Tuning a two-helix minibinder against FliT

The starting design is a 79-residue minibinder that lays two helices across the largely helical protein FliT from Nitrosomonas. Every structure and binding outcome here comes from computation, not measurement.

Target sequence: MNEAQILATYKAILATTRQMLVAVEKNEWDTVNKLGQQCKQLTDTLTAHPIRQVLSKEAQKEKVALIQQIFACDAKIRAITEPGITRLHHYLSSVHKAIE

Starting design: SEEEEKIKMFKKWYIRLNRQLYKYMKKELKELKKLMKKYKNHPEIYKAIKEDYDNTKKSLKEAEYLVKIDELIEEEEEQ

Predicted structure:
């Protein structure tokens, strides 16, 4: 995969994850499951094509921003589907910071 | 109910999906290290690869709590 294809794949994952969040908020679980299968196919595409080329500085920044947004969206989905996860997340963060 | 089963199915594969992406990001860090070795005698290229490695590693570390939370939830449900 070239640089443009890698970024397009991350963008598609983010867009799909955002659509999943909307569907979860509306309790549209058939839609959520369809979007999940789509997201799996996109992730499999990345896994099948390991990076072997140097990315441009602009592409690196965009990739990192996309990754951060994907995981931020994932955290919101988990907060809805796993009601106790917020308390567990605070606990783990507290233990981590106390060592510093 | 059929809705409850759909929610359980979502939770199962969604945890697997996030672990796959996390595993891919770890593999990407390994490939970036190989590229750093390849270009160690090319200072500008080496620097660009190291920046990508450091930024990707930082982003992955921020997501690490989500992976640990999933492991704790799975252990609790198996009991």
């Amino acid at each position: 995969m070239n640089e443009a294809q890698i970024l397009a794949t991350y963008k598609a994952i983010l867009a799909t994850t955002r659509q999943m969040l909307v569907a979860v908020e509306k309790n549209e679980w058939d839609t959520v499951n369809k979007l999940g299968q789509q997201c799996k196919q996109l992730t499999d595409t990345l896994t099948a094509h390991p990076i072997r080329q140097v990315l441009s500085k602009e592409a690196q920044k965009e990739k990192v921003a996309l990754i951060q947004q994907i995981f931020a969206c994932d955290a919101k989905i988990r907060a809805i589907t796993e009601p106790g996860i917020t308390r567990l997340h605070h606990y783990l963060s507290s233990v981590h910071k106390a060592i510093e | 109910s059929e809705e409850e089963e759909k929610i359980k199915m979502f939770k199962k594969w969604y945890i697997r999906l996030n672990r796959q992406l996390y595993k891919y990001m770890k593999k990407e860090l390994k490939e970036l290290k190989k590229l750093m070795k390849k270009y160690k005698n090319h200072p500008e290229i080496y620097k660009a690869i190291k920046e990508d490695y450091d930024n990707t590693k930082k982003s992955l570390k921020e997501a690490e709590y989500l992976v640990k939370i999933d492991e704790l939830i799975e252990e609790e449900e198996e009991q």

On the binder's first helix, Phe10 sits in a hydrophobic pocket formed by target Met20, Trp29, Val32, Ile77 and Thr81, while Trp13, Leu17, Leu21 and Tyr24 continue along the surface. The second helix passes over target Val54, Gln60 and Phe71. Salt bridges join binder Glu28 and Asp52 to target Lys63, and binder Asp70 to target Arg78. Each trial makes substitutions in the incumbent, the best binder so far, and is judged against it.

Trial 1, Ala48→Ser/Glu62→Ile, is predicted to be affinity-neutral. Ser48 keeps the backbone hydrogen bond to target Gln60 and adds one from its hydroxyl, while Ile62 reaches target Phe71. Hydrogen bonds to target Tyr10 and Lys63 disappear elsewhere, perhaps cancelling the gains. The starting design stays.

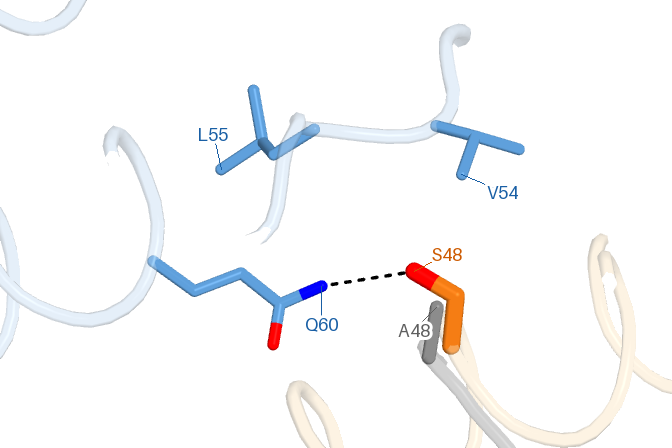
Ala48→Ser, with the old side chain in gray, the new one in orange, and target Val54, Leu55 and Gln60 in blue. Only one of the repeated predictions is pictured each time, with dashes for its possible hydrogen bonds; a bond that most other predictions lack is treated as absent in the text.

Trial 2 assesses Tyr24→Phe/Tyr65→Phe; the modelled binder performs like the incumbent. Ring 24 still lies against target Leu46 and Thr47, and ring 65 against target Leu92 and His96. The hydroxyls appear dispensable, but the substitutions are not kept.

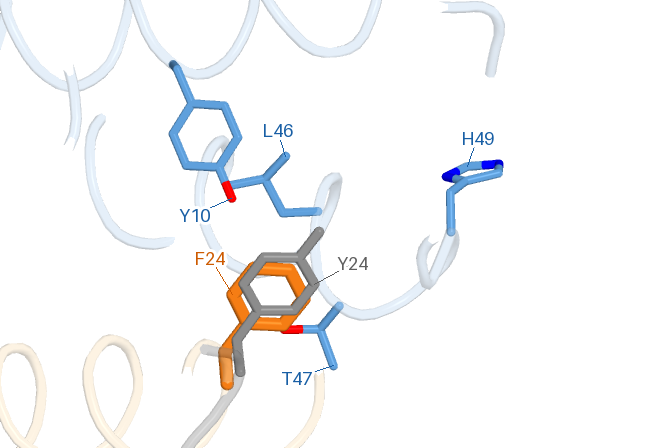
Tyr24→Phe beside target Tyr10, Leu46, Thr47 and His49.

In trial 3, our model suggests that Tyr14→Leu/Glu62→Thr/Ile69→Lys enhances recognition of the target. Leu14 keeps target Ile77 but gives up the tyrosine's broader packing and its hydrogen bond to target Asp74. Thr62 meets target Phe71, where glutamate only grazed Gln68, and Lys69 leaves the target patch around Ile85 and Leu92. With so much lost, the contacts do not readily explain the gain. All three substitutions carry forward.

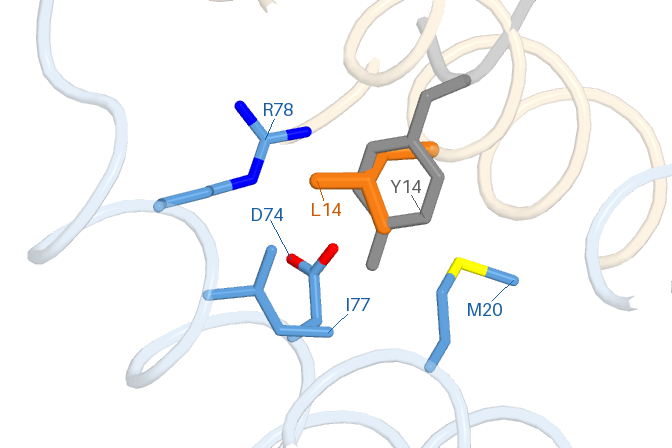
Tyr14→Leu among target Met20, Asp74, Ile77 and Arg78.

In trial 4, the predicted outcome of Met9→Lys/Asn18→Ala for engagement of the target is a large loss. Met9 rested against target Asn33, which Lys9 hardly reaches, and binder Trp13 loses its hydrogen bond to that residue. Ala18 removes an amide that lay near target Asp74 and Arg78. Either change could be responsible, and both are dropped.

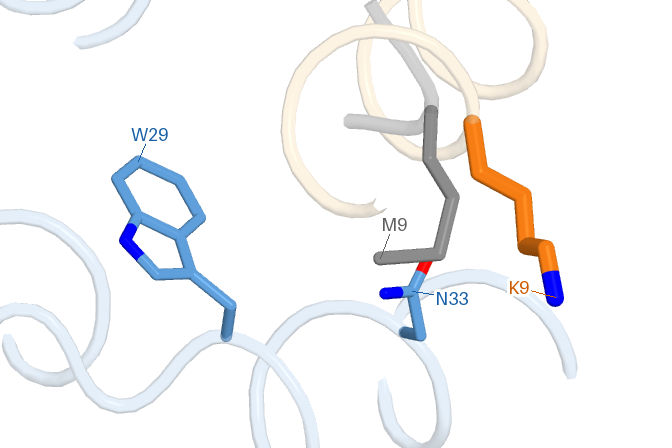
Met9→Lys near target Trp29 and Asn33.

Trial 5, Lys6→Asn, is predicted to be affinity-enhancing. Both side chains touch target Trp29, but binder Met9 now also settles against target Trp29 and Val32, and binder Gln20 hydrogen-bonds to target Asp44. The shorter, neutral residue may let this end of the helix seat more closely. Asn6 joins the incumbent.

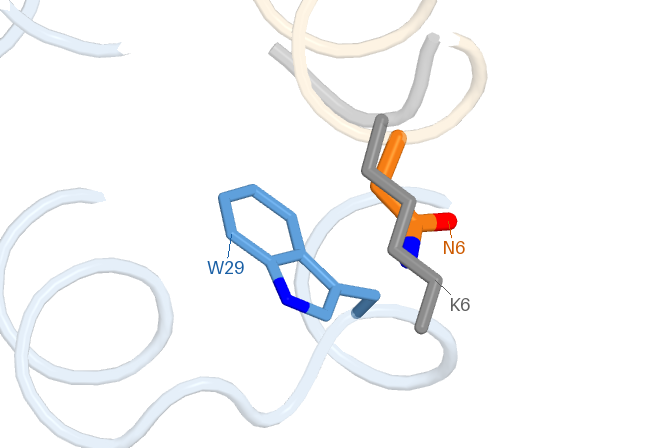
Lys6→Asn beside target Trp29.

Trial 6 assesses Glu3→Val/Lys11→Arg; the modelled binder outperforms the incumbent. Position 3 has no lasting contact either way. Lys11 only brushed target Thr81, whereas Arg11 hydrogen-bonds to its backbone and leans on target Pro83. A guanidinium group is a good partner for a backbone carbonyl, making arginine the likelier contributor, though it is not tested alone. Both substitutions are kept.

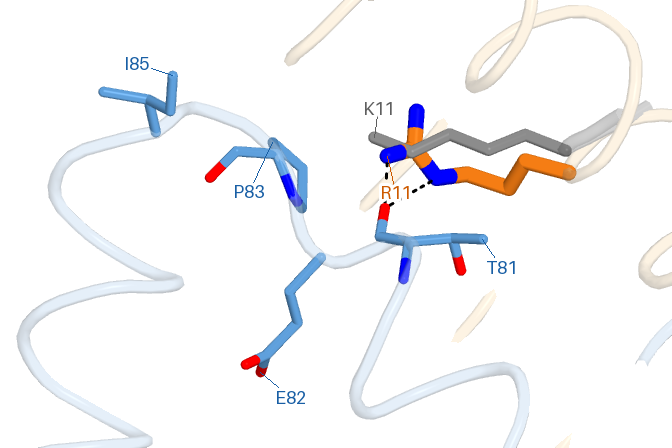
Lys11→Arg with target Thr81, Glu82, Pro83 and Ile85.

In trial 7, our model suggests that Phe10→Trp/Gln20→Asn/Glu76→Asp greatly hinders recognition. Trp10 stays at the pocket but trades target Met20 for Ile80, so the larger ring may sit less deeply. Asn20 keeps the hydrogen bond to target Asp44 and adds one to Thr43, while position 76 remains out of contact. Tryptophan is the natural suspect, but it is not isolated, and the whole set is discarded.

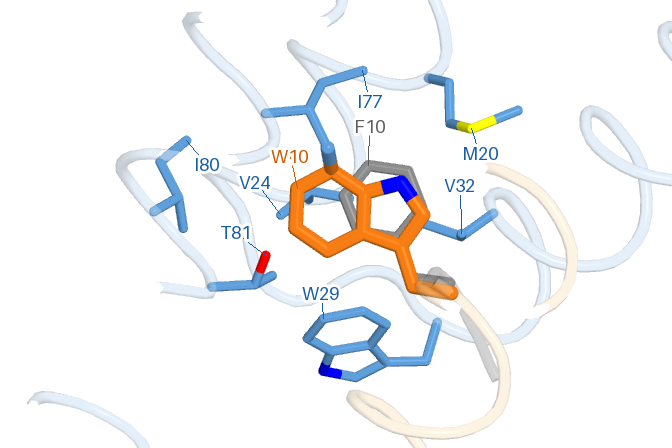
Phe10→Trp among target Met20, Val24, Trp29, Val32, Ile77, Ile80 and Thr81.

In trial 8, the computed outcome of Leu21→Ala/Lys27→Trp is a large loss of engagement. Ala21 abandons leucine's light contacts with target Tyr10, Leu46, Ile70 and Phe71, possibly leaving a hydrophobic gap. Trp27 exchanges a hydrogen bond to the backbone of target Thr47 for contact with target Pro50 and Arg52. Farther off, binder Met9 loses its packing. The incumbent stands.

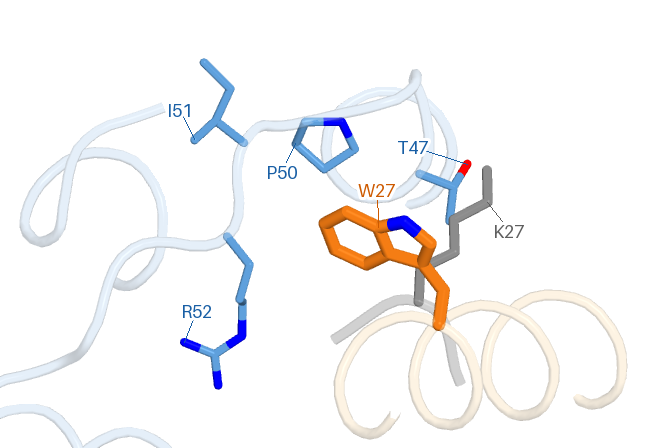
Lys27→Trp near target Thr47, Pro50, Ile51 and Arg52.

Trial 9, Gln20→Asp, is predicted to be affinity-neutral. Aspartate hydrogen-bonds to target Thr43 in place of Asp44, which now faces a like charge and loses its salt bridge to binder Arg16. Added packing by binder Arg11 and Trp13 may offset that cost. Gln20 stays in the incumbent.

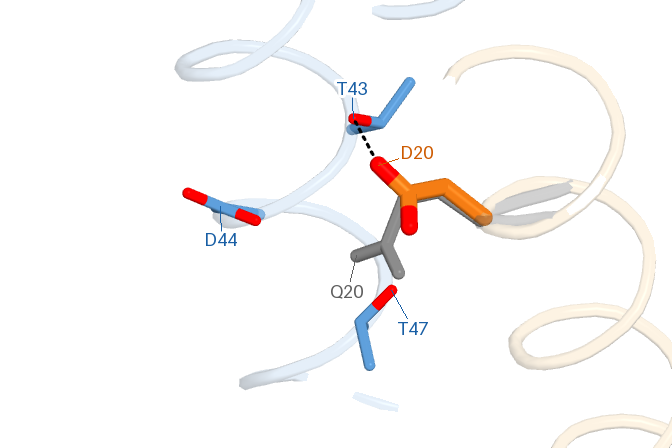
Gln20→Asp beside target Thr43, Asp44 and Thr47.

Trial 10 assesses Glu28→Phe/Leu66→Phe; the modelled binder performs like the incumbent. It adopts a different pose, however. Position 28 leaves target Ile51 and Lys63 for Asn27, Trp29 and Tyr91, while position 66 moves from target Phe71 and Arg78 to Gln37. The tie therefore says little about either ring in the original arrangement, and neither is kept.

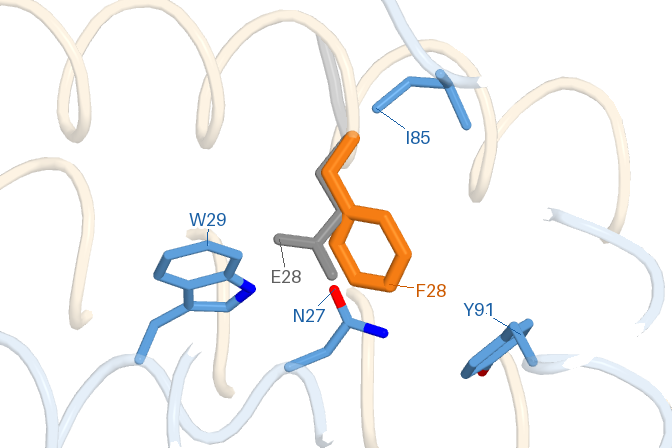
Glu28→Phe, with the old binder laid onto the new pose, near target Asn27, Trp29, Ile85 and Tyr91.

In trial 11, our model suggests that Gln20→Gly/Lys27→Gln enhances recognition. Both new residues merely skim the surface, giving up hydrogen bonds to target Asp44 and the backbone of target Thr47. Elsewhere, binder Phe10, Arg11 and Leu14 gain contact with target Ile80, Thr81 and Asp74, respectively. Loosening the middle of the helix may let the pocket end settle better. The pair carries forward.

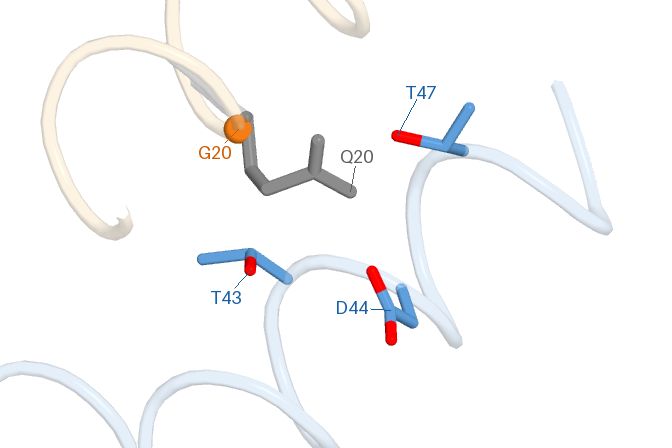
Gln20→Gly beside target Thr43, Asp44 and Thr47.

In trial 12, the predicted outcome of Ile7→Phe/Asp52→Tyr/Glu76→Ile for engagement is a loss. Phe7 spreads from target Thr81 onto Trp29 and Ile80, while binder Phe10 loses its own contact with Ile80. Tyr52 reaches target Val54 and Leu55 but forfeits the salt bridge to Lys63. Ile76 newly touches target Ile85. The added hydrophobic contact apparently does not compensate, and the incumbent remains.

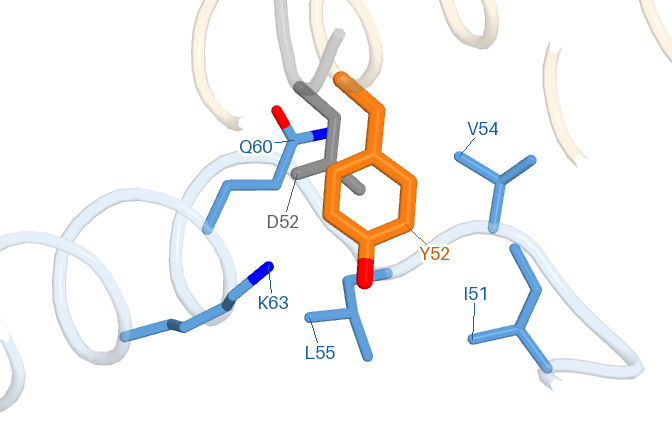
Asp52→Tyr among target Ile51, Val54, Leu55, Gln60 and Lys63.

Trial 13, Ile7→Phe/Asp52→Tyr, is predicted to be affinity-reducing. The previous loss thus does not require Ile76. Tyr52 offers target Lys63 a hydrogen bond in place of the charge pair, and as Phe7 reaches target Trp29, binder Phe10 again loses target Ile80. Crowding at the pocket and the missing salt bridge are both plausible causes. Neither substitution is kept.

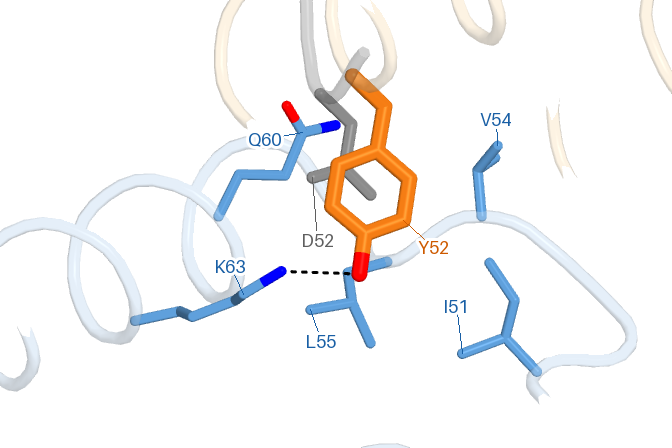
Asp52→Tyr with target Ile51, Val54, Leu55, Gln60 and Lys63.

Trial 14 assesses Ile49→Leu/Ala63→Val; the modelled binder performs like the incumbent. Leu49 covers target Val54 just as isoleucine did. Val63 meets target Phe71 more fully than alanine, but binder Leu66 lets go of that ring, so packing seems merely redistributed. The incumbent is unchanged.

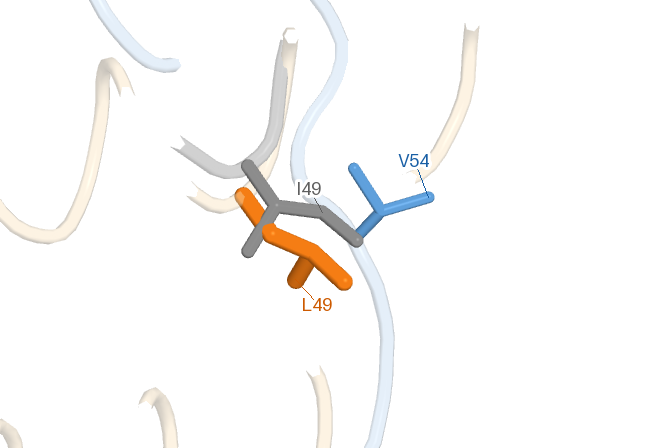
Ile49→Leu beside target Val54.

In trial 15, our model suggests that Ile7→Ser/Leu66→Glu severely hinders recognition. Ser7 only grazes target Thr81, where isoleucine sat firmly. Glu66 gives up target Phe71 and forms a salt bridge with target Arg78, but also approaches the like charge of target Asp74. Lost nonpolar contact at either site could explain the drop, and both changes are discarded.

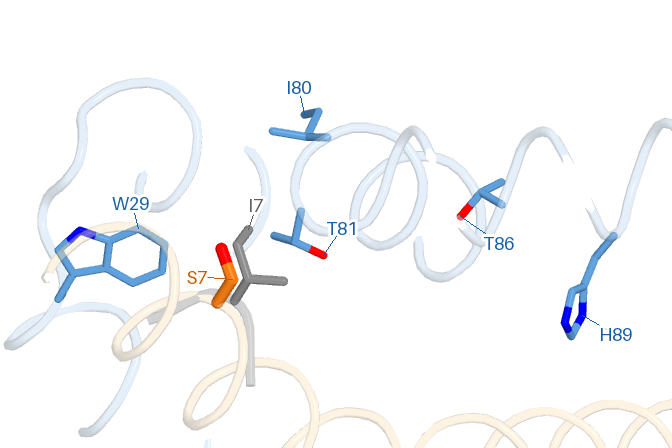
Ile7→Ser near target Trp29, Ile80, Thr81, Thr86 and His89.

In trial 16, the computed outcome of Gly20→Pro is a large loss of engagement. Glycine lay lightly against target Thr43 and Thr47, but the proline variant cannot be placed reliably, so there are no new contacts to compare. Proline lacks the backbone amide hydrogen that a helix relies on and probably distorts the first helix. Gly20 stays.

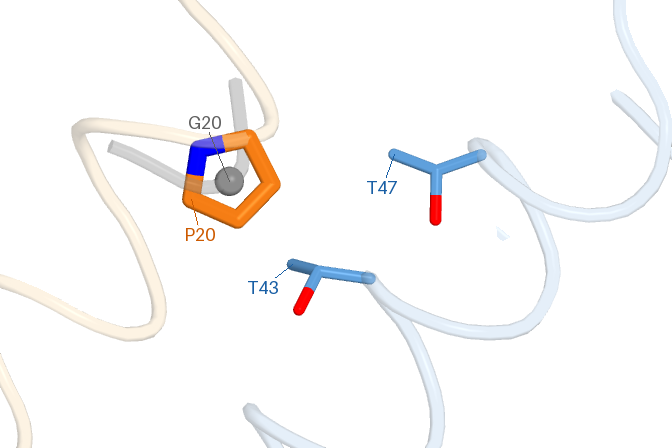
Gly20→Pro with target Thr43 and Thr47.

The best design is the one from trial 11, carrying Glu3→Val/Lys6→Asn/Lys11→Arg/Tyr14→Leu/Gln20→Gly/Lys27→Gln/Glu62→Thr/Ile69→Lys. It is predicted to engage FliT far better than the start, and its interface is modelled with confidence.

Final design: SEVEENIKMFRKWLIRLNRGLYKYMKQELKELKKLMKKYKNHPEIYKAIKEDYDNTKKSLKTAEYLVKKDELIEEEEEQ

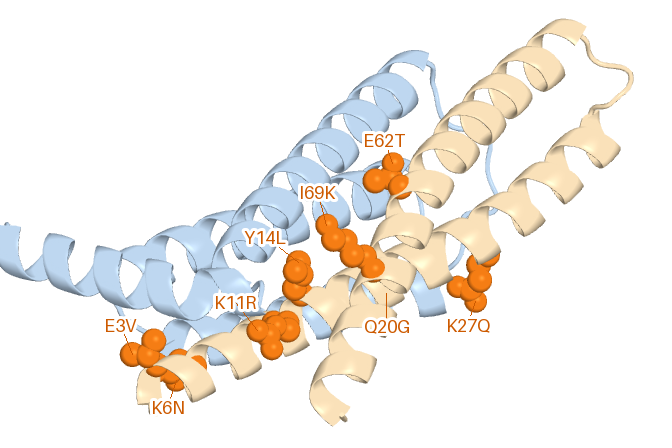
The whole final complex, with the target in pale blue, the binder in pale orange, and side chains that differ from the start as orange spheres.

The predictions favor a binder anchored by Phe10 in the target pocket lined by Met20, Val24, Trp29, Val32, Ile77, Ile80 and Thr81. Around that anchor they favor medium-sized nonpolar side chains at binder positions 7, 9 and 14, asparagine over lysine at 6, and an arginine at 11 that reaches the backbone of target Thr81. Binder Trp13, Leu17, Tyr24 and Met25 extend the packing along the helix, while position 20 needs no side chain at all. Acidic residues at binder positions 28 and 52 pair with target Lys63, as Asp70 does with target Arg78, and the binder's uncharged Thr62 and Leu66 cover target Phe71. Conservative changes at binder positions 24, 49 and 65 appear tolerated.

The clearest thing to avoid is proline at position 20. The other warnings come from combined substitutions and are less certain: larger rings at 7 or 10, serine at 7, lysine at 9, alanine at 18 or 21, tryptophan at 27, loss of the acid at 52, and glutamate at 66. Overall, the predictions favor a well-seated hydrophobic anchor and intact charge pairs at target Lys63 over added bulk.